# Design review: an antibody Fv against CopZ

The target is the bacterial copper chaperone CopZ.

Target sequence: MAETKIAIEGMSCQHCVMAVKKALGSVPGILETDVQIGSASVKFDDSKAKKEDIENSIEKAGYKVVRK

Starting Fv, numbered sequentially along each chain: VH: EVQLVQSGAEVKKPGSSVKVSCKASGGNFRMSIISWVRQAPGQGLEWMGGIAPFLEMINYAQKFQGRVTITADESTSTAYMELSSLRSEDTAVYYCARKSLKEEDVVISWGQGTLVTVSS VL: NFMLTQPHSVSESPGKTVTISCTRSSGSIGSDFVYWYQQRPGSAPTTVIYRNDKRPSGVPDRFSGSIDSSSNSASLTISGLKTEDEADYYCQSDETTTIAMVFGGGTKLTVL

Predicted starting complex, target first:
């Protein structure tokens, strides 16, 4: 069990939250998500997913992950 | 800038169907929410339904459930609205409206409108 | 689900300020962004306010939007009223669990 909080640029609307949730739902091993404008908190099975997989799914949807 | 161009005006008989198109140019069509909104003469704006390709969502207003079908063709960046079992009270201007799921396109764009007249 | 209620009509003299209200029936006005549209006769609507209080490029700064949690409402304010501002105005908010647009009933602004 792991948890990460990811800062996200490009989320300017409430339906953008739906878009990020949709993208995260495609990642095997996601257990719980809390997505808000500007961020996502993700609990995941770290035997099935890495933080990079989560970040890549958000970027594939067209949003920018802020790293460090 | 996103532009929405709709198909031309139509005159229809009661009981028939109409299919209105809405072609988007500019922007990212897959990351769009396309809504269909109608306005009967002298009346307000009435949401009929919408489609969001990336979200894999189609929603219809309860009033139109069973009579309206909304589709999208991503290869041509075109949305369609088909309304069946037409009645005289369906005479209205039909608009498409687009909102982007991307930050730079937060303003809702409107098509020019399509007049559909239902008369015998 | 919720409804948005607007006054049917408002009027004011050129140069004055008018405020059009948009009251949400259930849930918080702050839960979803509010948009405002201007519609002149025979024309498609155009956006004058998005995301509660922001103006698109080309919209004069005399148009402003706000929300008020205590009255659970949004407001469109037009200062320095001009005769070309005479139009119908609609507020609109999104449903959070669907992609539905919820429109107010519209307000006819008359400039006298």

All structures and binding effects here are computed predictions, not experimental measurements.

## Heavy-chain L55D/light-chain R51Y

With heavy-chain L55D/light-chain R51Y, predicted affinity falls far below that of the starting Fv, which remains the working design. Heavy-chain L55 rests on target M18 and A19, while light-chain R51 hydrogen-bonds to the backbone of target S12. The candidate has no reliable pose, so its contacts are unknown. A charge probably suits that nonpolar helix surface poorly, though either replacement could contribute.

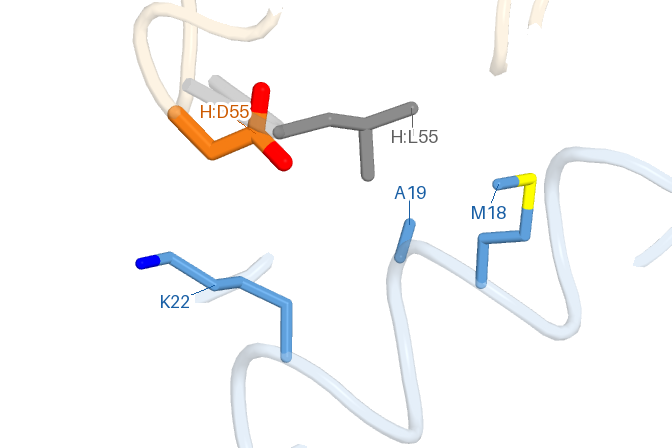
Heavy-chain L55D is overlaid on the earlier pose, with the old side chain gray, the new one orange and target M18, A19 and K22 blue. Throughout, dashed lines are the polar contacts of just the one model drawn; the text follows the consensus of the predictions, so the two can differ.

## Heavy-chain I33D/V106I

Once heavy-chain I33D/V106I is introduced, the Fv is predicted to bind more weakly than the working design. Beforehand, I33 lies against target H15 and V106 only grazes target S12. The new complex cannot be modelled with confidence, but lost nonpolar support for the histidine ring is a plausible cause.

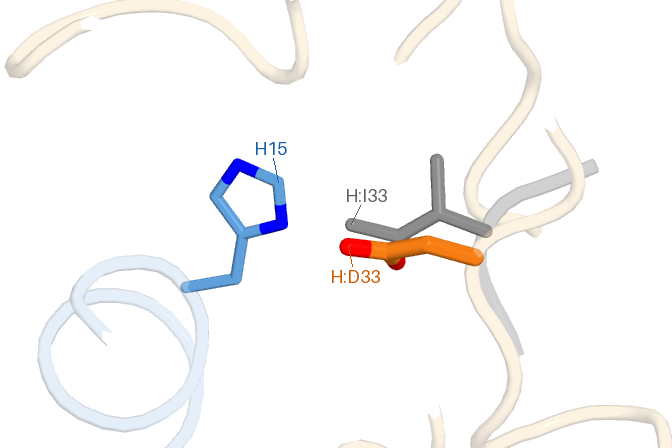
Heavy-chain I33D is shown beside target H15.

## Heavy-chain L101F/light-chain R51Y

Heavy-chain L101F/light-chain R51Y yields a candidate expected to grip about as firmly as the working design. Phenylalanine keeps the leucine's contacts with target H15 and A19 and its backbone hydrogen bond to target Y63. Tyrosine loses the arginine's hydrogen bond but lies against target S12 and C13, while heavy-chain K99 loses its bond to target H15. Gains and losses may cancel, and neither replacement is kept.

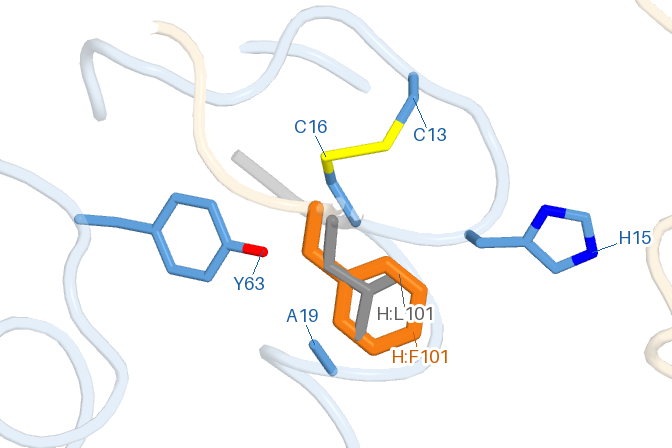
Heavy-chain L101F is shown with target C13, H15, C16, A19 and Y63.

## Heavy-chain I33N/light-chain D94T

Following heavy-chain I33N/light-chain D94T, the modelled complex is less stable, and the working design stands. Both original residues touch target H15, and no dependable pose shows what replaces those contacts. Asparagine is neutral, so polarity alone may be unwelcome at heavy-chain 33, although the threonine could share the blame.

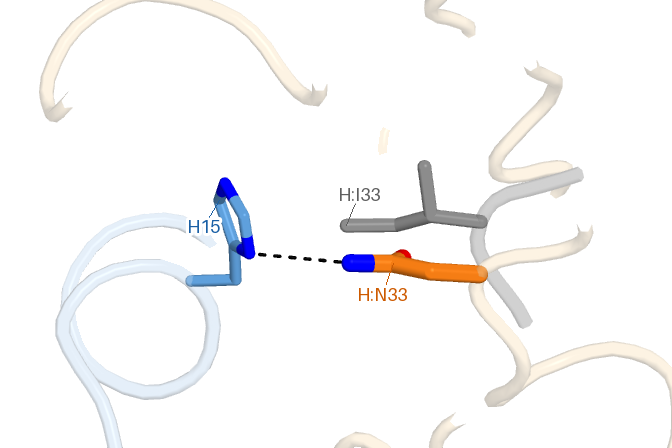
Heavy-chain I33N is shown beside target H15.

## Heavy-chain L55Q/light-chain I99T

Introducing heavy-chain L55Q/light-chain I99T is predicted to lower binding sharply. The resulting pose is uncertain. In the working design, light-chain I99 hardly reaches target H15, whereas heavy-chain L55 covers target M18 and A19. This second large loss with a polar residue at 55 suggests that the patch needs a hydrophobic partner.

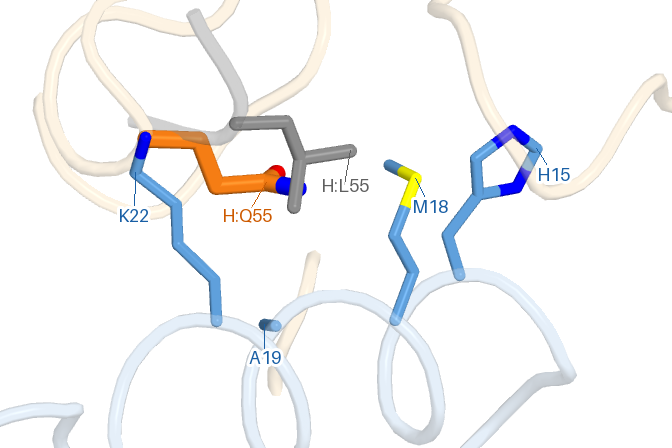
Heavy-chain L55Q is shown with target H15, M18, A19 and K22.

## Heavy-chain F54W/light-chain E95Y

For heavy-chain F54W/light-chain E95Y, predicted binding moves neither clearly up nor down. The larger tryptophan retains target A19 and K22 and also reaches A23. However, light-chain 95 gives up its backbone hydrogen bond to target H15, and light-chain R51 loses its bond to target S12. The added surface may only offset these losses, and the pair is not adopted.

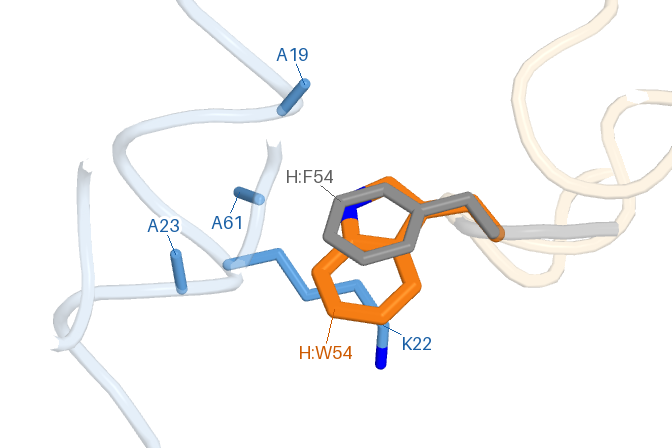
Heavy-chain F54W is shown with target A19, K22, A23 and A61.

## Heavy-chain L55I/light-chain T96N

With heavy-chain L55I/light-chain T96N, affinity is expected to stay roughly put. Isoleucine covers target M18 and A19 as leucine does, supporting the idea that hydrophobic character matters more here than exact shape. Light-chain 96 stays peripheral, brushing target M18 and now Q14. The working design is unchanged.

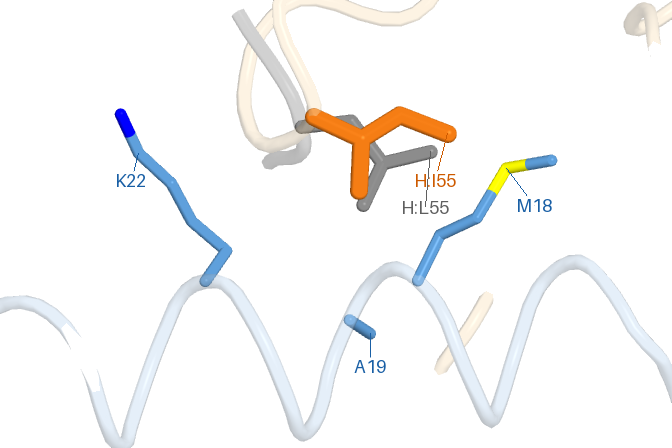
Heavy-chain L55I is shown with target M18, A19 and K22.

## Heavy-chain E103D/light-chain D32E

Once heavy-chain E103D/light-chain D32E is introduced, predicted binding is not appreciably tighter or weaker. Both positions start with only glancing contacts. The shorter heavy-chain D103 meets target G10 and forms a backbone-to-backbone hydrogen bond, while the longer light-chain E32 settles against target Q14. Light-chain E95 loses its backbone bond to target H15, perhaps cancelling the benefit, and the candidate is set aside.

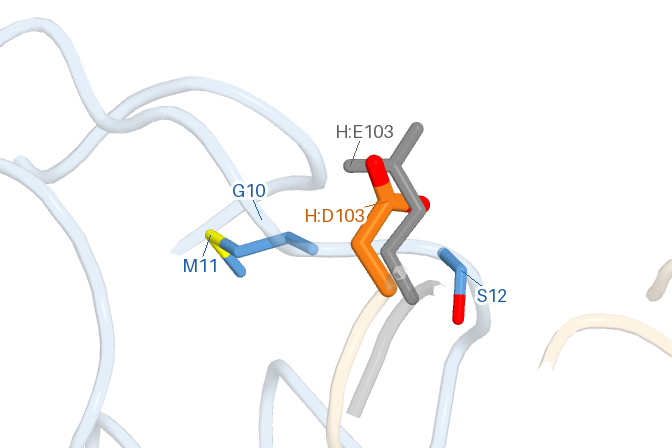
Heavy-chain E103D is shown with target G10, M11 and S12.

## Heavy-chain I33S/L101V

Heavy-chain I33S/L101V yields a candidate predicted to grip less firmly than the working design. I33 and L101 both press against target H15, and L101 also meets target A19. Smaller side chains may leave the histidine poorly enclosed, though there is no trustworthy pose to confirm this.

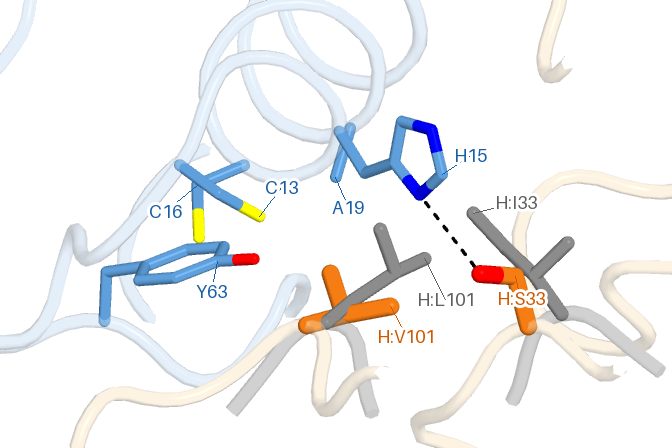
Heavy-chain I33S/L101V is shown with target C13, H15, C16, A19 and Y63.

## Heavy-chain K102L/light-chain D32E

Following heavy-chain K102L/light-chain D32E, the complex is predicted to be far more stable, and this becomes the working design. Where lysine only skims target G62 and Y63, leucine sits against both. The glutamate again reaches target Q14, while light-chain R51 loses its hydrogen bond to target S12.

A nonpolar side chain plausibly suits the glycine backbone and aromatic ring better than a flexible, charged one. Since D32E brings no net gain alongside E103D, leucine is the likelier contributor, but it is not tested alone.

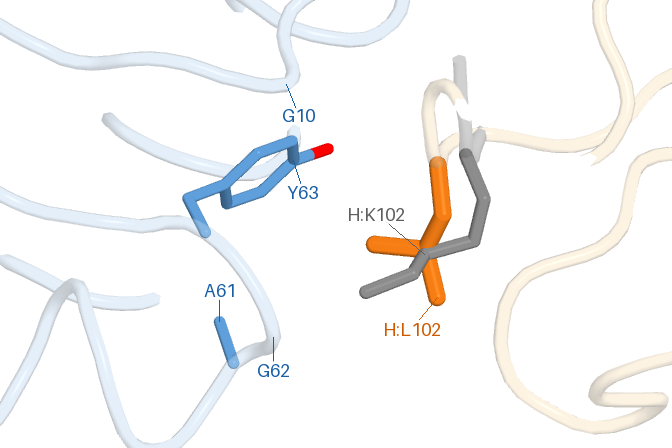
Heavy-chain K102L is shown with target G10, A61, G62 and Y63.

## Light-chain D94Y

Introducing light-chain D94Y raises predicted binding, and the replacement is carried forward. Both side chains contact target H15, but an aromatic ring may offer the histidine a broader surface without burying a charge. The contacts alone do not explain the gain, since heavy-chain M57 leaves target M18 and light-chain E95 loses its backbone bond to target H15.

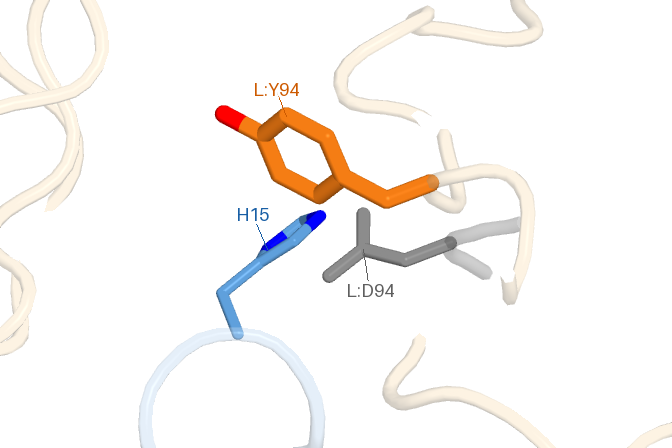
Light-chain D94Y is shown beside target H15.

## Light-chain R51Y/T97G

For light-chain R51Y/T97G, the predicted direction of binding is upward, and both replacements join the working design. Where R51 simply rests on target S12, Y51 hydrogen-bonds to it and extends to target C13. Position 97 remains at the fringe of target M18, while heavy-chain M57 regains that methionine and heavy-chain K99 loses contact with target C13. R51Y makes no such hydrogen bond in its neutral pairing with heavy-chain L101F, so context may matter, or the glycine may contribute.

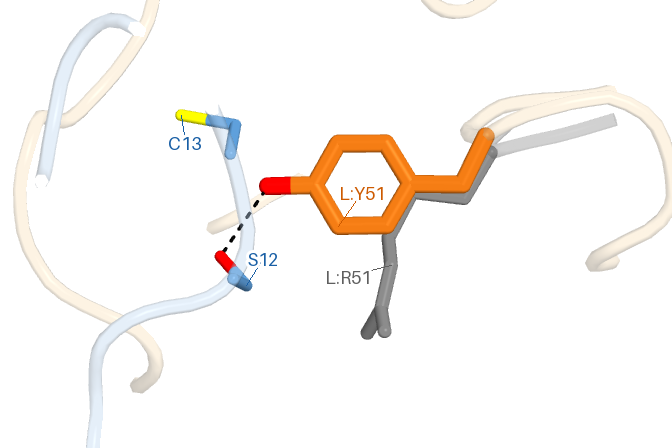
Light-chain R51Y is shown with target S12 and C13.

## Heavy-chain E56Y/K99Y

With heavy-chain E56Y/K99Y, affinity is expected to drop steeply from the working design. The tyrosines still touch the target, but E56's salt bridge to target K22 and K99's hydrogen bond to target H15 disappear. So do the bonds from heavy-chain E103 to target G10 and from light-chain Y51 to target S12. Aromatic bulk apparently cannot stand in for these polar pairings.

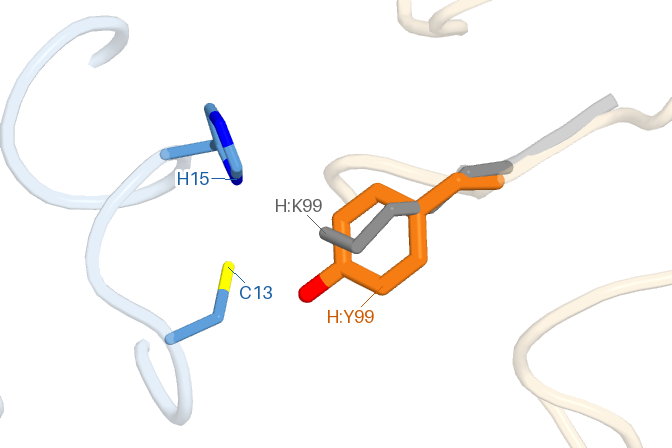
Heavy-chain K99Y is shown with target C13 and H15.

## Heavy-chain L102T/light-chain Y51V

Once heavy-chain L102T/light-chain Y51V is introduced, the Fv becomes a weaker predicted binder. Threonine keeps target G62 but loses Y63. Valine scarcely reaches target S12, giving up both the hydrogen bond and the contact with target C13. Shorter reach probably explains the decline, despite new contacts from heavy-chain K99 and V106 and light-chain F33. Neither replacement is kept.

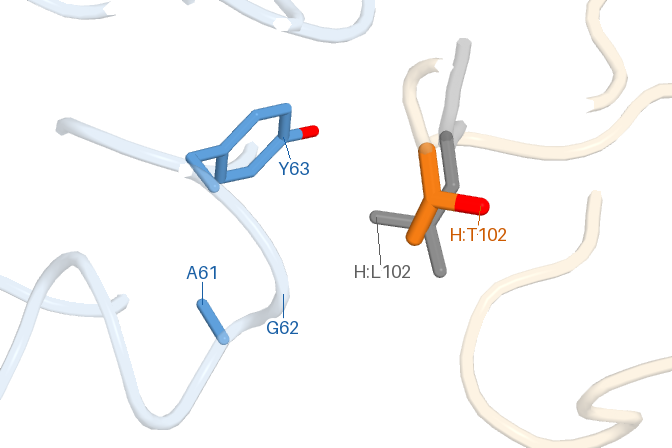
Heavy-chain L102T is shown with target A61, G62 and Y63.

## Heavy-chain E56W/K99L

Heavy-chain E56W/K99L yields a candidate computed to grip far less firmly than the working design. Tryptophan lies against target K22 without a salt bridge, and leucine against target H15 without a hydrogen bond. Heavy-chain E103 again loses its bond to target G10. Polar pairing seems important, but positions 56 and 99 only change together, so their shares are unknown.

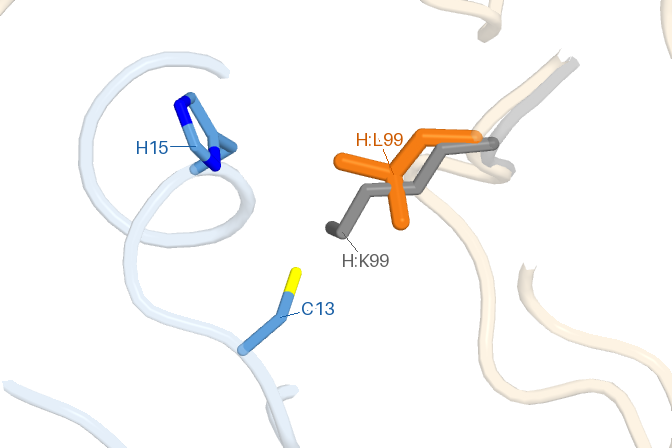
Heavy-chain K99L is shown with target C13 and H15.

## Heavy-chain K102L with light-chain D32E/R51Y/D94Y/T97G

The best design overall carries these replacements. Its interface is confidently modelled, and its predicted binding is far better than the starting Fv's.

Final sequence: VH: EVQLVQSGAEVKKPGSSVKVSCKASGGNFRMSIISWVRQAPGQGLEWMGGIAPFLEMINYAQKFQGRVTITADESTSTAYMELSSLRSEDTAVYYCARKSLLEEDVVISWGQGTLVTVSS VL: NFMLTQPHSVSESPGKTVTISCTRSSGSIGSEFVYWYQQRPGSAPTTVIYYNDKRPSGVPDRFSGSIDSSSNSASLTISGLKTEDEADYYCQSYETGTIAMVFGGGTKLTVL

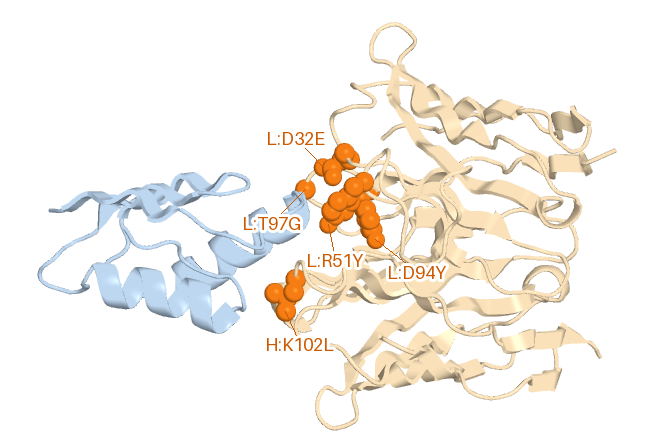
The final complex shows the target in pale blue, the Fv in pale orange and the side chains that differ from the start as orange spheres.

The predictions favor enclosing target H15 with sizeable hydrophobic residues at heavy-chain 33 and 101, tyrosine at light-chain 94, and hydrogen bonds from heavy-chain K99 and the backbone of light-chain T98. Along the same helix, they favor leucine or isoleucine at heavy-chain 55 over target M18 and A19, an aromatic ring at heavy-chain 54, and acidic heavy-chain E56 opposite target K22.

On the target's loops, the preferred combination places heavy-chain L102 against target G62 and Y63, and light-chain Y51 against target S12 and C13.

The predictions argue against polar residues at heavy-chain 33 or 55, shrinking both loop-facing side chains, and exchanging heavy-chain E56 and K99 for aromatic or nonpolar residues. Only light-chain D94Y is tested alone, so the other preferences are inferred from paired replacements and modelled contacts.